Scientist: The target is a thiol:disulfide interchange protein from Novipirellula: MSHVDKLKTSIVLLLVIFACQFQSASAQDVQWTHSPEQAVQWANQSKRMIIVSVGASWCHYCKKMDRDVWRNPTVARAIASEYVPLKLTDDQHRNLIKSMQISGYPATLIFTPDRRLVARMDGYVAPEKVLQTMQTLRVSIPPAPQVSRRVNPRL

The starting design is this minibinder: EELRKKFIVVEIMPLPGESEEETKKLLFSANADIPKKYKGKEAYEFLEREFERAKKKKTYKYLL

Co-folded model of the target and the binder:
Amino acid sequence: MSHVDKLKTSIVLLLVIFACQFQSASAQDVQWTHSPEQAVQWANQSKRMIIVSVGASWCHYCKKMDRDVWRNPTVARAIASEYVPLKLTDDQHRNLIKSMQISGYPATLIFTPDRRLVARMDGYVAPEKVLQTMQTLRVSIPPAPQVSRRVNPRL
Amino acid sequence: EELRKKFIVVEIMPLPGESEEETKKLLFSANADIPKKYKGKEAYEFLEREFERAKKKKTYKYLL
């Protein structure tokens, strides 16, 4: 194998590595939706739960959760694979937040794919506890009522 | 009581058709950090009281 062929192979390998770097960089943060209607539609179609971050721009502990939890790569990967992430803010979702009886920020809520509240955390929660809660609910939530095909014997 | 001031408790809501025992297991699992930090019956008695409090909240809340 000539030196030119080794250089050609090395250039191709570098290009593949470079492309992989772009993919990794794009998945560092939670990819929030800000539309409750889109979140509900997506969750129903994908059979995923909805994790909701509720906050306000003036909220100091909300910013701390953004840094510690929502920008945590492990949290972001777990959410991307298993949840629909919805962000609600005081200035854009005031009526919805009030209807959920949320009186302080931050708050973190988890809903089933059919929109039922299953978990609520009021106040700052460390990333480890958010992850533990997500894992606990993912494996334990009963499926929505289904009429059609049942092949999985896991039940 | 005093543990409620020290910890954020993950509230677990009862779901239709789910047993109380399953709801309690979810509550204890989501709050497993509490008995790890405070050994003994005090932490578990606290979580038992939180489970009983959650049972009194039987109203479902929906997103939208």

Colleague: Every structure and outcome here is a computed prediction, with no laboratory measurement behind it.

Scientist: What does M13->Y do in the binder? The loop methionine rests against the target's L117 and V118 and shares a backbone hydrogen bond with V118.

Colleague: It is predicted to improve binding, and this mutant becomes the working design. Tyrosine keeps those contacts and also reaches the target's A119 and R120. Its broad ring probably covers more of that strand, though a few contacts elsewhere drop away.

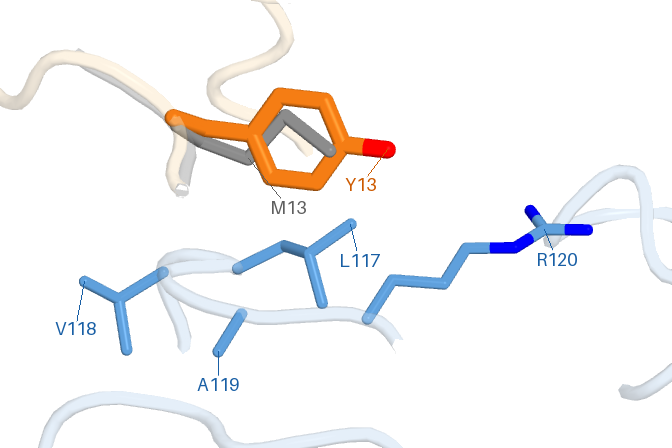
M13->Y beside target residues L117, V118, A119 and R120, with the old side chain gray, the new one orange and the target's residues blue. Each close-up shows one of several predicted models, with close polar atoms joined by dashes; the text counts only contacts that most of the models share.

Scientist: And Y60->P? That loop tyrosine only grazes the target's R116.

Colleague: Predicted affinity is about the same, so the mutation is left out. Proline settles against the target's M100 and Q101, while the binder's Y13 loses touch with target A119. The new contacts bring no clear net gain.

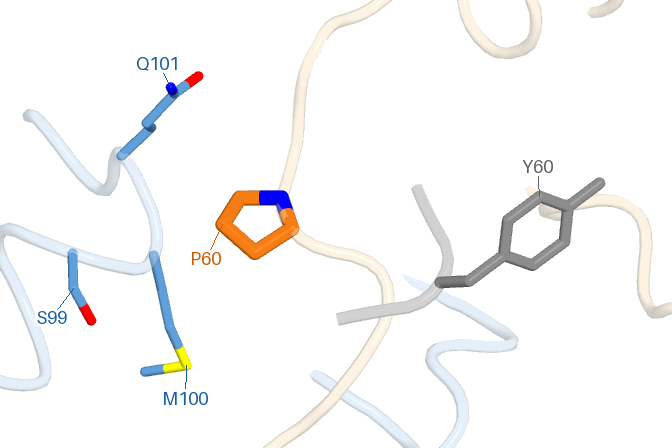
Y60->P near target S99, M100 and Q101, with the old binder laid onto the new pose.

Scientist: Suppose Y60->P comes with I8->T, E18->I and L26->M. On the target, I8 touches D122 and bonds through its backbone to K129, E18 brushes P142, and L26, in the binder's first helix, leans on T136.

Colleague: This mutant outperforms the working design in silico, and all four mutations carry forward. T8 keeps the K129 bond, meets the target's M121 and V125, and hydrogen-bonds to the backbone of Y124. I18 and M26 both reach target I141, M26 adds S140, and P60 again meets M100 and Q101. Gathering nonpolar side chains around I141 plausibly helps, but no single mutation can take the credit.

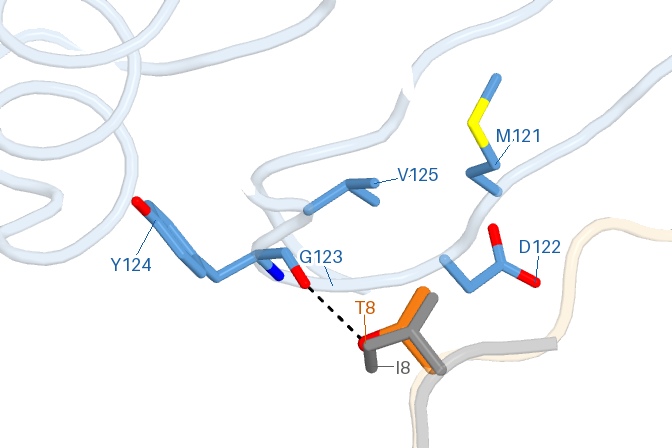
I8->T with target residues M121 through V125.

Scientist: What about Y38->N, in a binder loop with no lasting target contact?

Colleague: Predicted binding is essentially unchanged, and Y38 stays. Asparagine makes no steady contact either. The binder's I18 slips off target I141 at no evident cost, so that contact seems dispensable.

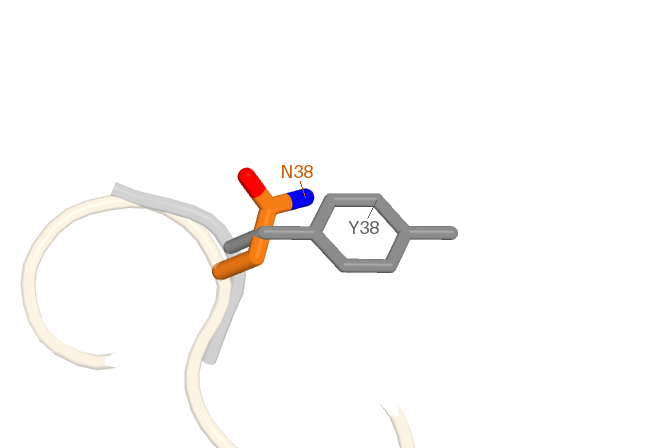
Y38->N, with no target residue close enough to draw.

Scientist: Take T8->S, Y13->N, L15->H and Y62->L together. We've covered T8 and Y13. Loop residue L15 nestles among the target's T112, R116, V118 and I141, while Y62 lies along R115 and R116 and hydrogen-bonds to R116.

Colleague: Predicted affinity is lower, and none is kept. S8 retains its hydrogen bonds but leaves the target's M121 and V125. N13 swaps packing against target L117 for a bond to its backbone. H15 bonds to target T112 and D114 but gives up V118 and I141. L62 leaves R116 for the target's L96 and F111. Polar bonds may be poor compensation for lost nonpolar contact, although the four effects can't be separated.

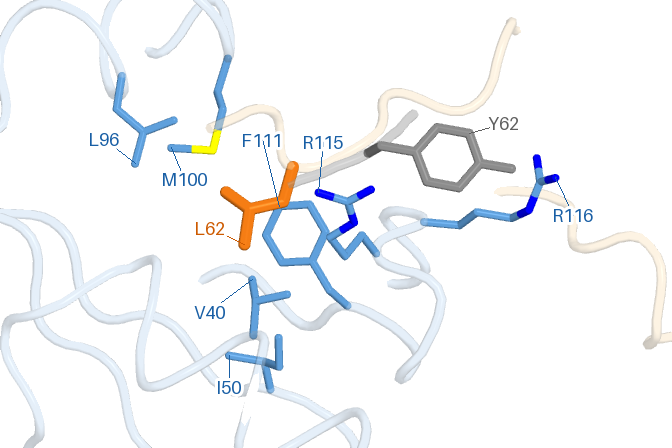
Y62->L with target residues including L96, F111, R115 and R116.

Scientist: How does L27->F fare? It sits in the binder's first helix without a steady hold on the target.

Colleague: It performs about the same in silico and isn't adopted. Phenylalanine finds no stable partner on the target either, so the extra hydrophobic surface apparently goes unused.

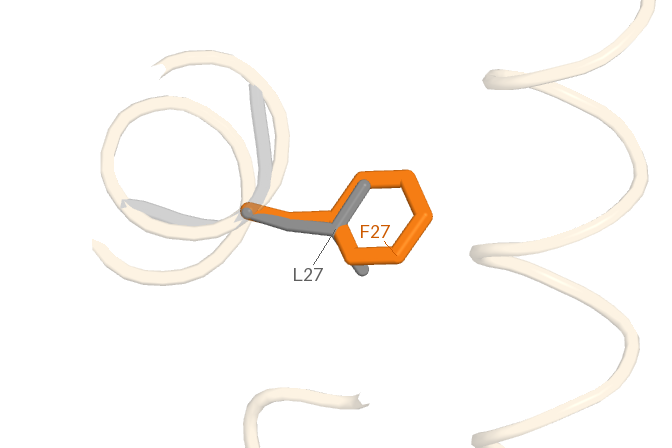
L27->F, with no target residue within drawing range.

Scientist: And V9->S? This loop valine just skims the target's R120 and M121.

Colleague: The mutation is predicted to impair binding, so valine stays. Serine skims the same residues and target K129. However, the binder's T8 loses the target's M121 and V125, and its S29 loses a hydrogen bond to target Q132. Branched valine may keep the loop extended and its neighbors in position.

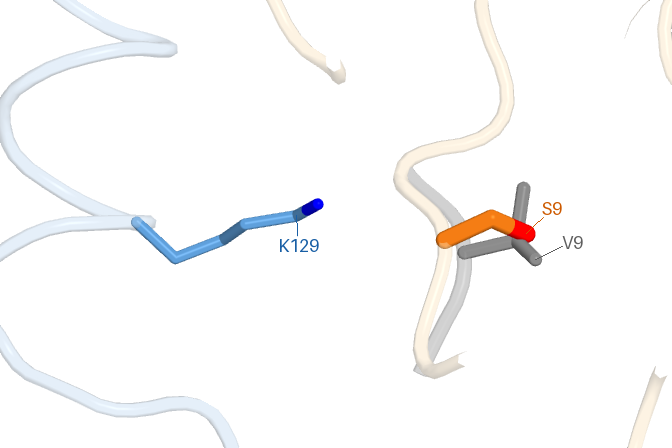
V9->S near target K129.

Scientist: What happens with E11->Q, I12->V, Y13->I and L63->G? E11 pairs backbones with the target's R120 and lies near the like-charged D122. I12 lightly touches target V118, A119 and L137. L63, near the binder's end, sits among target V40, I50, L96 and F111, with backbone bonds to R115.

Colleague: The combination underperforms in silico and is dropped. Q11 gains a hydrogen bond to target D122, V12 remains peripheral, and I13 keeps tyrosine's contacts. G63 has no side chain to fill the hydrophobic pocket and loses the R115 bonds, although the binder's L64 picks up target I50 and L86. Losing L63 is the likeliest cause, but it isn't isolated.

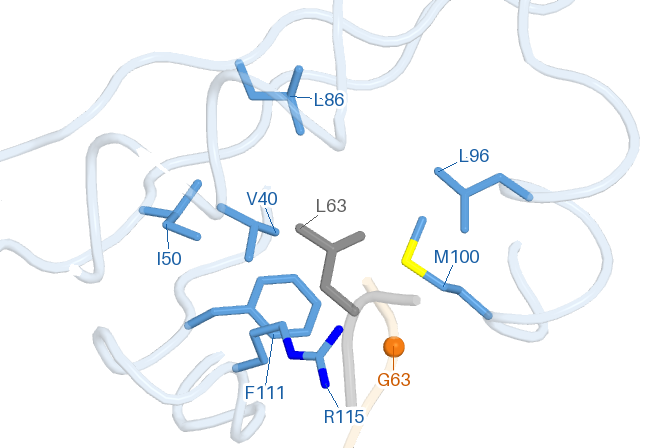
L63->G with target residues including V40, I50, L96, F111 and R115.

Scientist: Consider T8->V. Threonine touches the target's M121 and V125 and hydrogen-bonds to Y124 and K129.

Colleague: There is no clear change in predicted affinity, and T8 remains. Valine has a similar shape without the hydroxyl, so it loses the Y124 bond, keeps the rest, and adds target D122 and G123. That hydrogen bond looks optional.

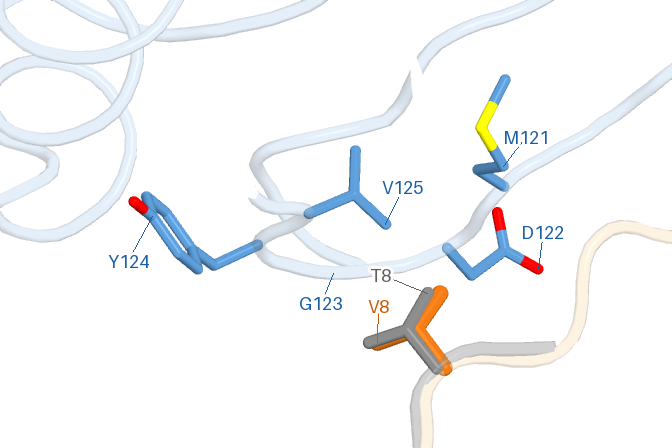
T8->V alongside target M121, D122, G123, Y124 and V125.

Scientist: What of T8->L, Y13->V, N31->D and L63->Y? T8 and Y13 lie along the target's 117 to 125 stretch, N31 in the first helix hydrogen-bonds to target K129, and L63 occupies the pocket by F111.

Colleague: Predicted affinity is far lower, and the mutant is discarded. The model cannot place the binder reliably, so there are no new contacts to trust. Tyrosine might be too bulky or polar for the pocket, but any of the four could contribute.

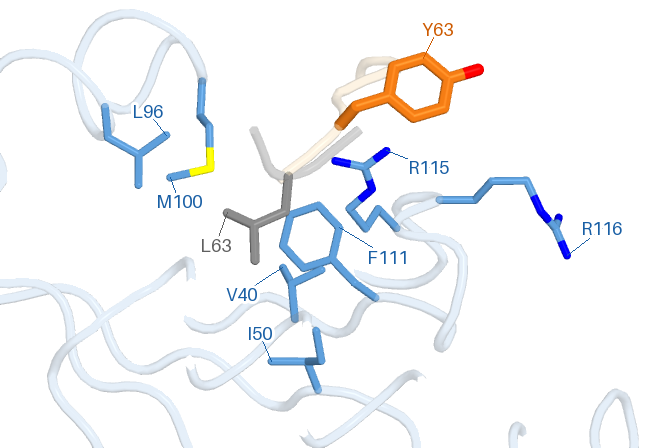
L63->Y with target residues including V40, I50, L96 and F111.

Scientist: And A54->V, in the binder's second helix? Alanine has no consistent contact with the target.

Colleague: Predicted affinity is higher, and V54 joins the working design. Valine makes no consistent contact either, so the interface doesn't explain the gain. It might steady the binder's own fold, but that is conjecture.

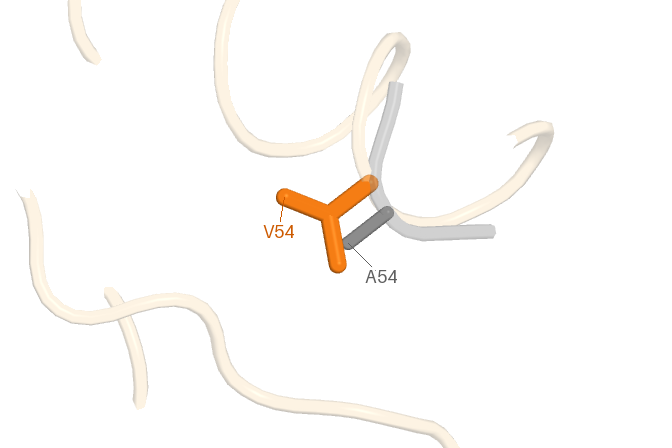
A54->V, with no target residue near enough to show.

Scientist: What does E11->W do? Glutamate lies against the target's R120, bonded backbone to backbone, with the negative D122 nearby.

Colleague: It underperforms in silico, so E11 is retained. Tryptophan keeps the backbone bond and removes the like-charge pairing, but no longer rests against R120. The binder's Y13 takes up contact there instead. A slim, flexible side chain may fit beside the arginine better than a bulky ring.

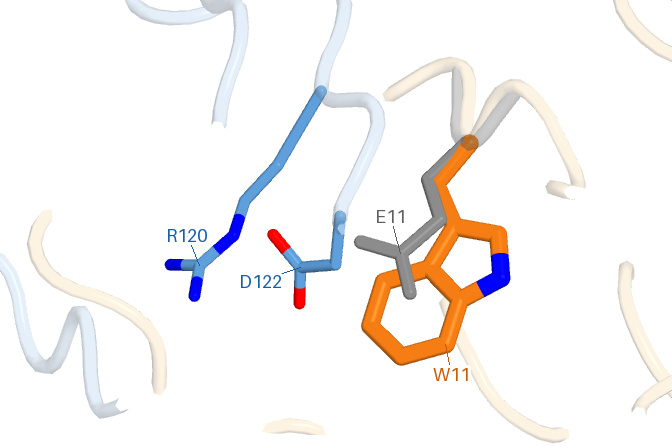
E11->W next to target R120 and D122.

Scientist: How about T8->P, given threonine's contacts with the target's M121, Y124, V125 and K129?

Colleague: Predicted binding holds roughly level, and the working design stays as it is. Proline keeps only the backbone bond to K129, while the binder's V10 gains target T133. With valine also tolerated, the backbone at position 8 seems to matter more than any particular side-chain contact.

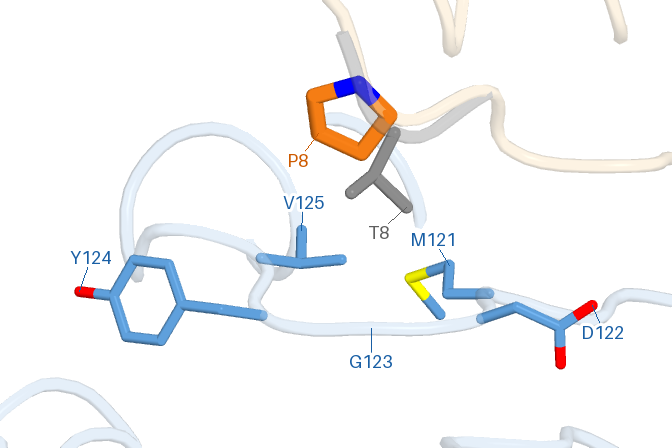
T8->P with the target's M121 to V125 segment.

Scientist: And N31->H by itself? Asparagine hydrogen-bonds to the target's K129.

Colleague: That is predicted to impair binding and isn't carried forward. Histidine loses the bond and only brushes target K129 and Q132. The binder's A30 gains a backbone bond to K129, but T8 loses its own, along with its bond to target Y124. The compact amide probably holds the lysine where other binder groups can engage it.

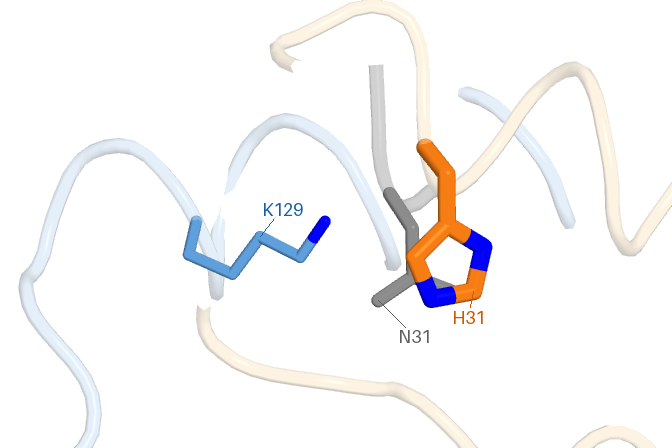
N31->H beside target K129.

Scientist: What about V10->I? The loop valine sits against the target's M121 and K129.

Colleague: The two are comparable in silico, so V10 stays. Isoleucine keeps both contacts and extends to target V125 and T133. There appears to be room for the extra carbon, but little reward.

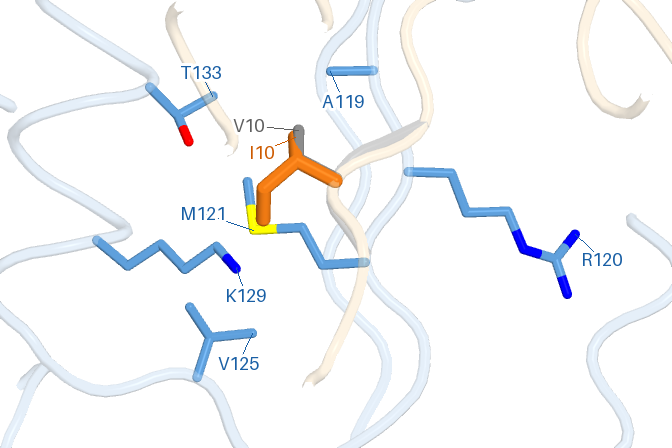
V10->I among target residues including M121, V125, K129 and T133.

Scientist: How do E2->D, P16->E, K36->E and A43->G fare together? Loop residue P16 touches the target's R116. E2 near the start, K36 in the first helix and A43 in the second have no steady contact.

Colleague: Predicted affinity hardly moves, and none is adopted. None of the new residues holds on to the target. E16 forms no lasting salt bridge with target R116, and the binder's K61 settles against that arginine instead. These positions seem tolerant, though opposing effects could cancel.

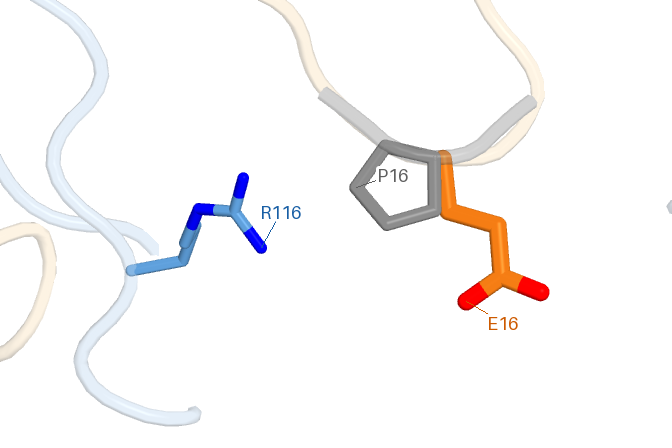
P16->E near target R116.

Scientist: Which design comes out best overall?

Colleague: The one carrying I8->T, M13->Y, E18->I, L26->M, A54->V and Y60->P. Its predicted affinity is far higher than the starting design's, and its interface is modelled with confidence: EELRKKFTVVEIYPLPGISEEETKKMLFSANADIPKKYKGKEAYEFLEREFERVKKKKTPKYLL

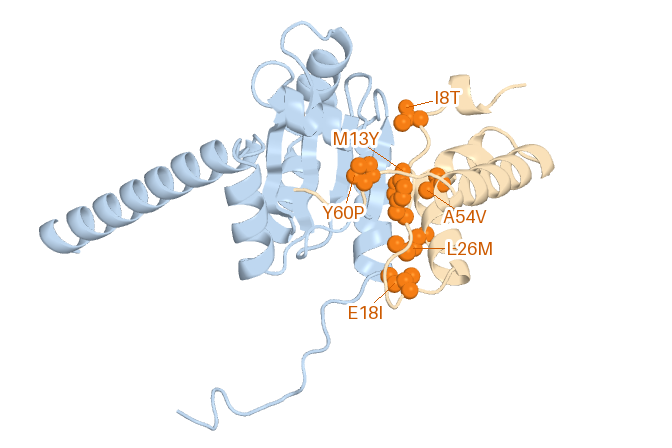
The whole final complex, with the target pale blue, the binder pale orange and side chains that differ from the start as orange spheres.

Scientist: So what does this target want from a binder?

Colleague: The predictions favor an extended segment that pairs its backbone with the target's V118 to R120 strand through binder positions 11 and 13. Tyrosine suits 13, glutamate beats tryptophan at 11, and valine beats serine at 9. Position 8 accepts threonine, valine or proline, and 10 accepts valine or isoleucine.

Around the target's K129, the favored design uses N31 for a hydrogen bond and D33 for a salt bridge, with S29 bonding to target Q132 and T136. Nonpolar L15, I18 and M26 gather at target I141. At the binder's tail, Y62 lies along target R116, while L63 and L64 fill the hydrophobic patch around V40 and L96 and bond to R115 through their backbones. Those side-chain preferences, apart from N31, rest on modelled contacts or combined mutations. V54 is also favored, without touching the target.

The predictions argue against serine at 9, tryptophan at 11 and histidine at 31. More tentatively, they argue against making 13 and 15 more polar, or replacing leucine 63 with glycine or tyrosine.